Biochemist: The target is the copper ABC transporter substrate-binding protein from Morganella.

Target sequence: MRLSLIITLLTGMAAFSLPASANETHHTASAPATAVSQQVTDAVGTVRGIDAKNKKITIDHDAIASLGWPAMRMRFTYTEDAPQFTDLKEGDKVSFSFIQQENISLLQSISVR

Starting minibinder sequence: MSQLEKLVKMLRDMRGIIQSIQRNMARLEAVLEFEASSDMRRRRAEYYLSRIADKHADLESFARAFRRMLRRYLASQ

Here is the predicted structure of the unmutated complex.
Amino acid sequence: MRLSLIITLLTGMAAFSLPASANETHHTASAPATAVSQQVTDAVGTVRGIDAKNKKITIDHDAIASLGWPAMRMRFTYTEDAPQFTDLKEGDKVSFSFIQQENISLLQSISVR
Amino acid sequence: MSQLEKLVKMLRDMRGIIQSIQRNMARLEAVLEFEASSDMRRRRAEYYLSRIADKHADLESFARAFRRMLRRYLASQ
């Protein structure tokens, strides 16, 4: 299995981060990296599934040129129970915005078109 | 963005999804191995498993889209 190879290569490049990174140079790099490369992405699509228990909305989104993404089906997460998220129904045509945060496409806003 | 650039970007995005799955699997492994509280172990395990499942579904969607993009690009050559 090459799965561990891919992790090892990328993690190994981080572990490959040489003793120099263990020194005072890391001291300067520990200034707050912009931990949040949170670019808000705007998109449109159609709601295809709602999982209120896990706060997930499945959307068939149209192409998103800013990300180089073609039309595809993705799962989006919301955090607060607000009417904009909880009132959606399958088949709703929506305009929405999201950020990518680690492993999550996190909805910022959504409205029925 | 050119079609080749989009293909390369999609492949990089898919590699990022794979790496995210791998990190969450490692976190789940650590929870199962080292978390002593059964309630906390269950909650944390469910959390990481859910994140793995979401990223796996995303990877499937990206792979289907990538296949379509690649086929169209190759047919246009």
């Amino acid at each position: 299995m090459r799965l561990s190879l891919i992790i090892t290569l990328l993690t190994g490049m981080a572990a490959f981060s040489l003793p120099a990174s263990a020194n005072e140079t890391h001291h300067t790099a520990s200034a707050p990296a912009t931990a949040v490369s949170q670019q808000v992405t705007d998109a449109v699509g159609t709601v295809r599934g709602i999982d209120a228990k896990n706060k997930k909305i499945t959307i068939d989104h149209d192409a998103i040129a800013s990300l180089g993404w073609p039309a595809m089906r993705m799962r989006f997460t919301y955090t607060e129970d607000a009417p904009q998220f909880t009132d959606l129904k399958e088949g709703d045509k929506v305009s929405f915005s999201f950020i990518q945060q680690e492993n999550i496409s996190l909805l910022q806003s959504i409205s029925v078109r | 963005m050119s079609q080749l650039e989009k293909l390369v970007k999609m492949l990089r995005d898919m590699r990022g999804i794979i790496q995210s799955i791998q990190r969450n699997m490692a976190r789940l492994e650590a929870v199962l191995e080292f978390e002593a509280s059964s309630d906390m172990r269950r909650r944390r395990a469910e959390y990481y498993l859910s994140r793995i499942a979401d990223k796996h579904a995303d990877l499937e969607s990206f792979a289907r889209a990538f296949r379509r993009m690649l086929r169209r690009y190759l047919a246009s050559q």

Structural biologist: All the structures and binding changes we discuss are computational predictions, not experimental observations.

Biochemist: The first round makes E29Q in the binder's first helix. What happens?

Structural biologist: Predicted affinity is about the same. Neither glutamate nor glutamine keeps a steady contact with the target, so removing the charge has no evident interaction to disturb. We keep the starting design.

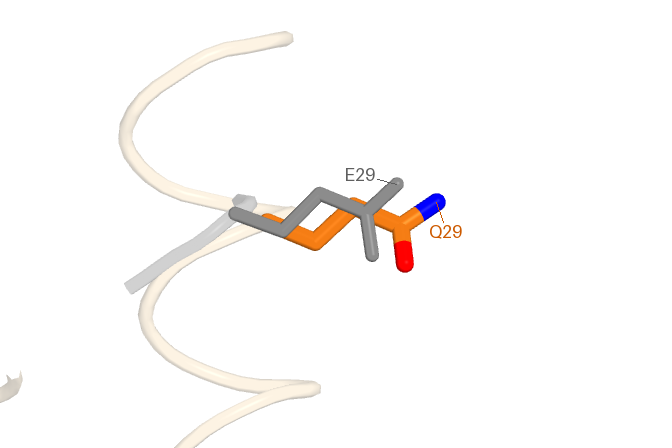
Binder mutation E29Q, with the old side chain gray and the new one orange; target residues, blue in these close-ups, are too distant to appear here. Throughout, dashed lines are the polar contacts of just the one model drawn; the text goes by what most predictions agree on, which may be fewer bonds.

Biochemist: What about D58N, in the second helix?

Structural biologist: It is predicted to boost binding greatly. The aspartate only grazes target R75, whereas the asparagine packs against target M74 and R75 and hydrogen-bonds to the R75 backbone. An amide can donate a hydrogen bond, which a charged carboxylate cannot, and that probably suits this target strand.

The binder also shifts: its D54 and A57 now pack against target R75, while its K55 and A65 lose their packing on target N103 and M72, respectively. The D58N variant becomes the best design so far.

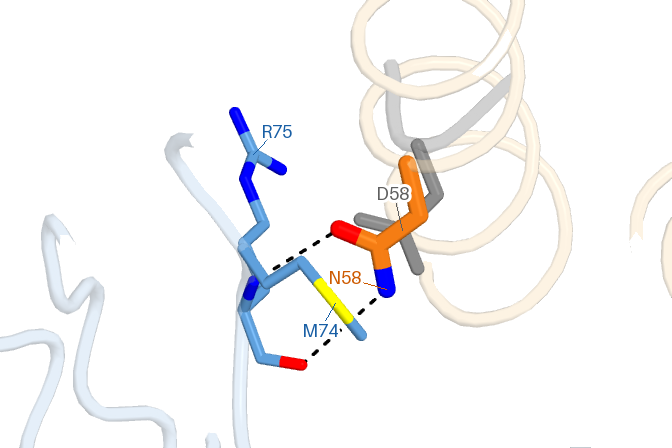
D58N beside target M74 and R75, with the old binder laid onto the new pose.

Biochemist: Suppose we add S61E, about a turn along that helix?

Structural biologist: That variant is predicted to bind worse. Binder S61 hydrogen-bonds to the backbone of target R73. Glutamate rests against R73 without making that bond, and the pose moves. The new packing seems a poor exchange for the hydrogen bond, so serine stays.

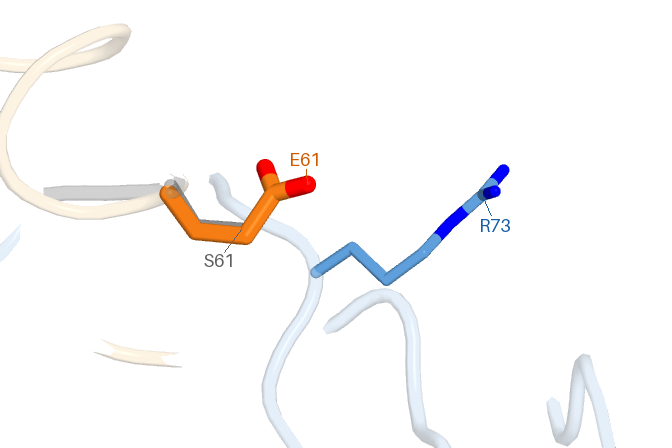
S61E with target R73.

Biochemist: How does A53E fare, also in the second helix?

Structural biologist: It is level with the best design so far by the score. One might expect glutamate to pair with target R75, but it only brushes that residue, as alanine does, despite a shift in pose. The mutation is dropped.

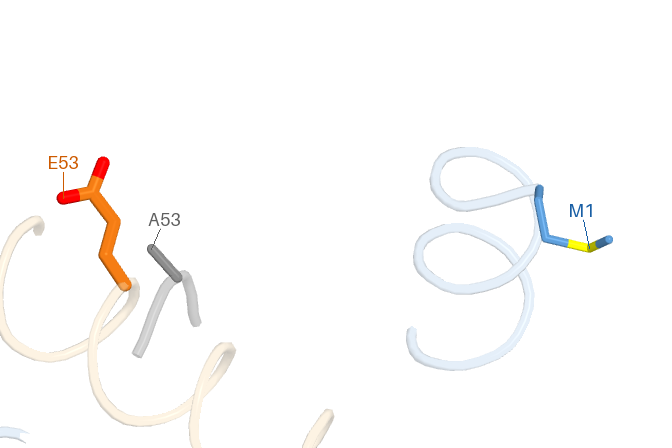
A53E with target M1.

Biochemist: The next round puts an aromatic ring on the first helix, with Q19F.

Structural biologist: It is expected neither to help nor to hurt. The binder repositions, but phenylalanine, like the glutamine before it, finds no lasting partner on the target. Binder Q19 remains.

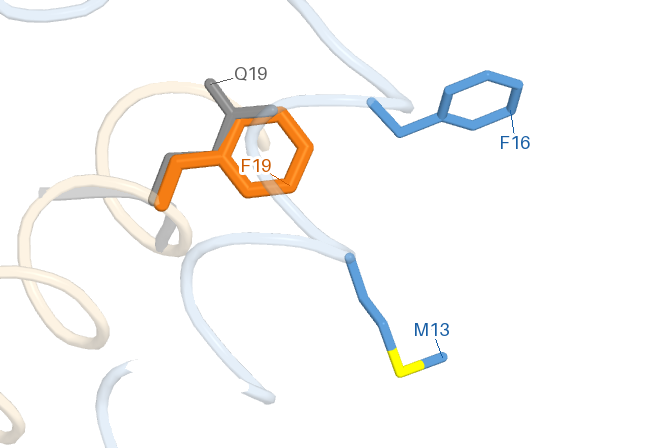
Q19F with target M13 and F16.

Biochemist: And next door, I18M?

Structural biologist: Predicted binding is essentially unchanged. Neither the branched isoleucine nor the longer, more flexible methionine engages the target consistently, and we keep isoleucine.

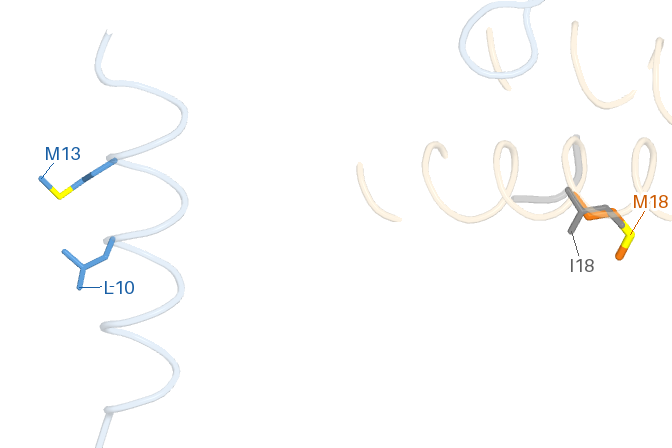
I18M with target L10 and M13.

Biochemist: What if that position becomes small and polar, with I18S?

Structural biologist: Predicted affinity again holds steady. The pose changes, but serine makes no stable target contact either. The interface appears indifferent to size and polarity here, and the mutation is not carried forward.

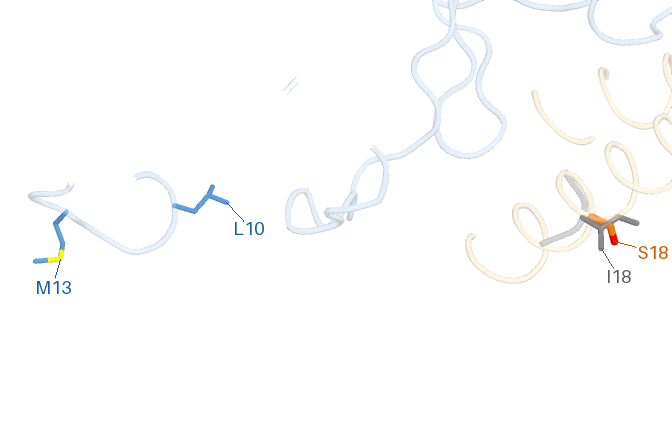
I18S with target L10 and M13.

Biochemist: Back on the second helix, what does H56L do?

Structural biologist: It is predicted to bind about equally well. Neither histidine nor leucine holds on to the target. The binder shifts and its K55 gains a hydrogen bond to the backbone of target E102, without a clear benefit. The best design so far still carries only D58N.

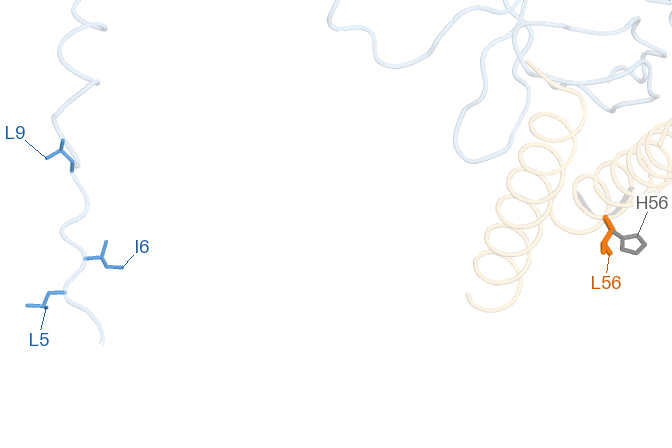
H56L with target L5, I6 and L9.

Biochemist: How about a positive charge at binder position 61, with S61K?

Structural biologist: That is predicted to diminish binding sharply. It removes the hydroxyl that bonds to the backbone of target R73, and the variant cannot be placed reliably on the target, so I can't assign contacts to lysine. Perhaps a long side chain fits poorly where the helix approaches the strand, which would also agree with the glutamate result. We retain serine.

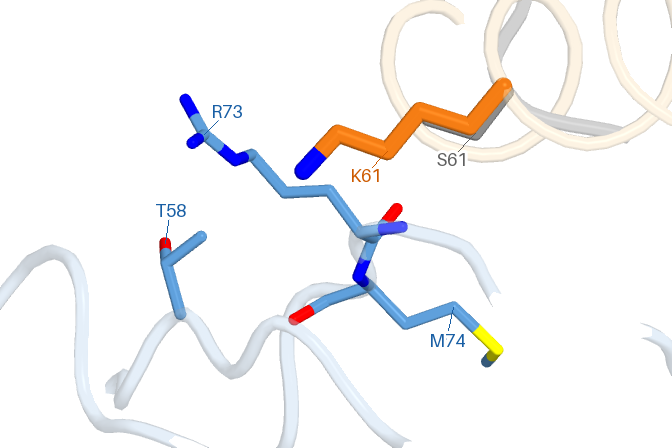
S61K laid onto the earlier design's pose, with target T58, R73 and M74.

Biochemist: F62W exchanges one aromatic residue for another in the second helix. What is the result?

Structural biologist: Predicted affinity is far lower. Binder F62 nestles against target W69, M72 and M74, a hydrophobic patch spanning a loop and a strand. With tryptophan, no trustworthy binding arrangement emerges. Its larger ring system may not fit the patch, though that is an inference. Phenylalanine stays.

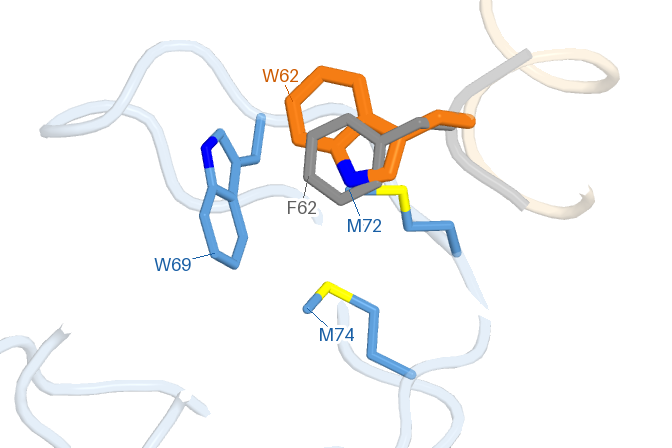
F62W with target W69, M72 and M74.

Biochemist: What happens with D54L, on the same helix?

Structural biologist: It is superior by the score. The aspartate packs against target K56 and R75 and forms salt bridges with them. Leucine gives up the bridges but keeps the packing. Lysine and arginine have hydrocarbon stems that can suit a nonpolar neighbour, and leucine may be less costly to withdraw from water.

The pose adjusts too. Binder S20 and K55 gain hydrogen bonds to the backbone of target E102, and K55 packs against target I104 while losing its bond to the backbone of target N103. These changes may contribute. The best design so far now has D54L and D58N.

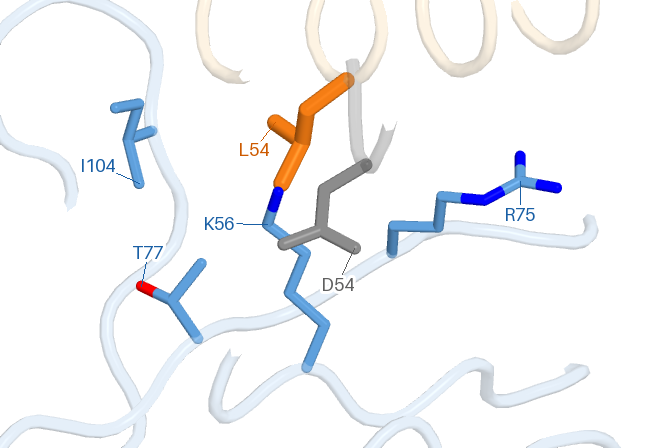
D54L with target K56, R75, T77 and I104.

Biochemist: On that background, what does F62M give?

Structural biologist: Much the same predicted affinity. Methionine covers target W69, M72 and M74 just as phenylalanine does, and in the shifted pose binder R51 picks up packing against target I104. The patch seems to accept a flexible hydrophobic side chain of similar size, though not the bulkier tryptophan. With no clear gain, we keep phenylalanine.

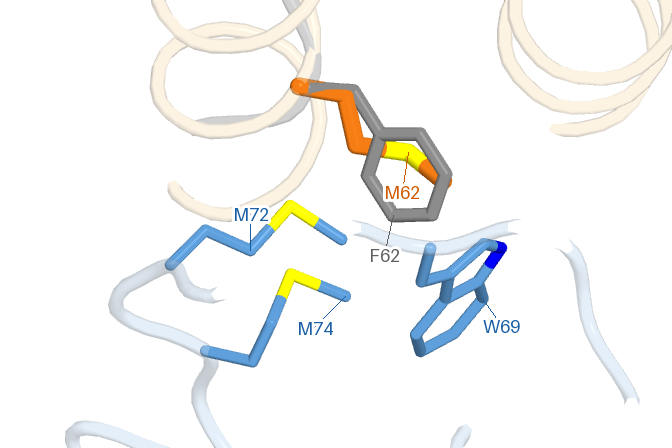
F62M beside target W69, M72 and M74, with the old binder laid onto the new pose.

Biochemist: And I18V, in the first helix?

Structural biologist: It makes no real difference by the score. Isoleucine in this design lightly touches target F16, while valine has no persistent contact. The pose moves and binder M25 loses its packing against target L10, which suggests that these contacts contribute little. Isoleucine is retained.

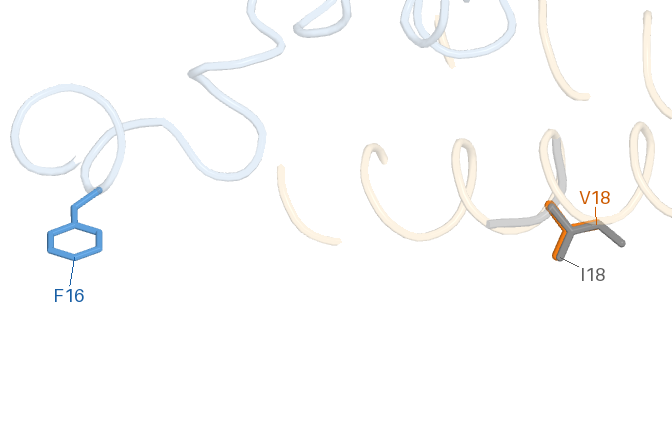
I18V with target F16.

Biochemist: This round tries S61R. How does it compare?

Structural biologist: It is expected to hurt binding badly. Serine's hydrogen bond to the backbone of target R73 is again at stake, and the arginine variant has no dependable pose to inspect. Glutamate, lysine and arginine all do worse despite their differing charges, so length or loss of the hydroxyl is the likely common cause. Serine stays.

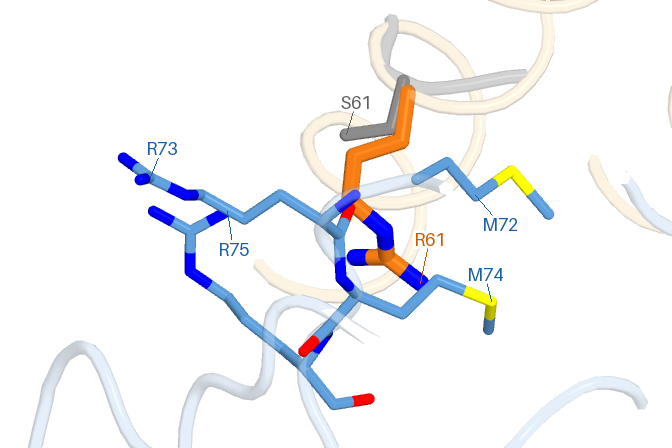
S61R laid onto the earlier design's pose, with target M72, R73, M74 and R75.

Biochemist: What about K55L, in the second helix?

Structural biologist: It is predicted to bind better. Lysine hydrogen-bonds to the backbone of target E102 and lies against target I104. Leucine loses that bond but packs against target N103 as well as I104. Binder R51 and L54 also gain contact with I104, while binder S20 stops packing on N103. Fuller nonpolar packing around that target isoleucine plausibly outweighs the losses. K55L joins D54L and D58N in the best design so far.

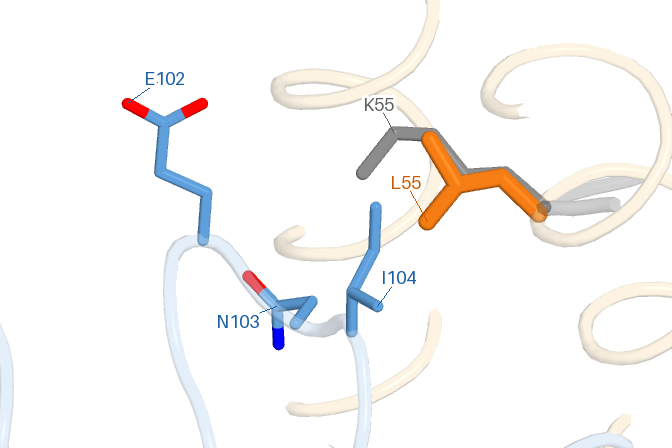
K55L with target E102, N103 and I104.

Biochemist: And R51N, a turn earlier on that helix?

Structural biologist: Predicted binding stays about where it is. Asparagine preserves the packing against target I104 but loses arginine's salt bridge to target E102. Meanwhile, binder S20 packs against E102, and the backbone of binder S50 hydrogen-bonds to target K56. Those gains may compensate, or the bridge may be worth little; the contacts don't settle it. We keep arginine.

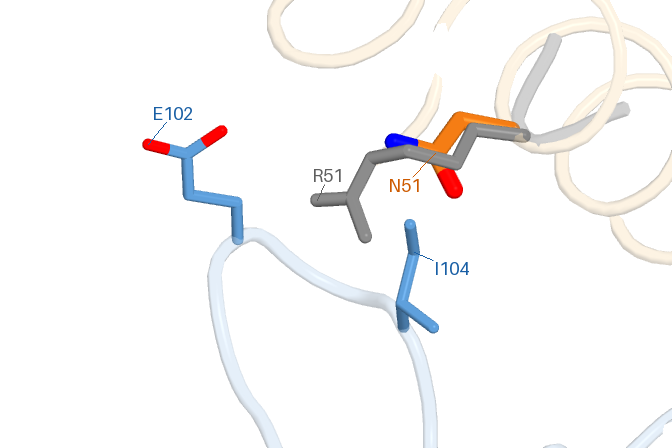
R51N with target E102 and I104.

Biochemist: Which design ranks highest overall?

Structural biologist: The one carrying D54L, K55L and D58N. Its predicted affinity is far higher than the starting design's, and its interface is modelled with confidence.

Its sequence is: MSQLEKLVKMLRDMRGIIQSIQRNMARLEAVLEFEASSDMRRRRAEYYLSRIALLHANLESFARAFRRMLRRYLASQ

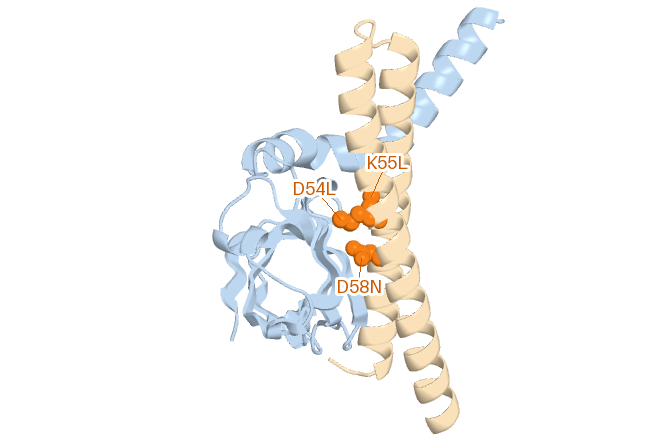
The whole final complex, with the target pale blue, the binder pale orange and the side chains from D54L, K55L and D58N as orange spheres.

Biochemist: So what does this target want from a binder?

Structural biologist: The predictions favor a helix that combines hydrogen bonds to the target's strand backbone with nonpolar packing on either side. In the middle, they prefer asparagine at binder position 58, bonding to target R75, and serine at binder position 61, bonding to target R73. On one side, binder position 62 suits phenylalanine or methionine against target W69, M72 and M74. On the other, leucines at binder positions 54 and 55 together cover target K56, R75, N103 and I104.

The binder's first helix adds modelled contacts, including D13 with target W69, and R23 and R27 with target E102, though no round tests their importance. The mutations tried at binder positions 18, 19, 29, 51, 53 and 56 make little difference.

The predictions disfavor long charged side chains at binder position 61, tryptophan at 62 and aspartate at 58. They also caution against choosing residues by charge alone: beside positively charged target R75, neutral side chains at binder positions 54 and 58 both outrank aspartate.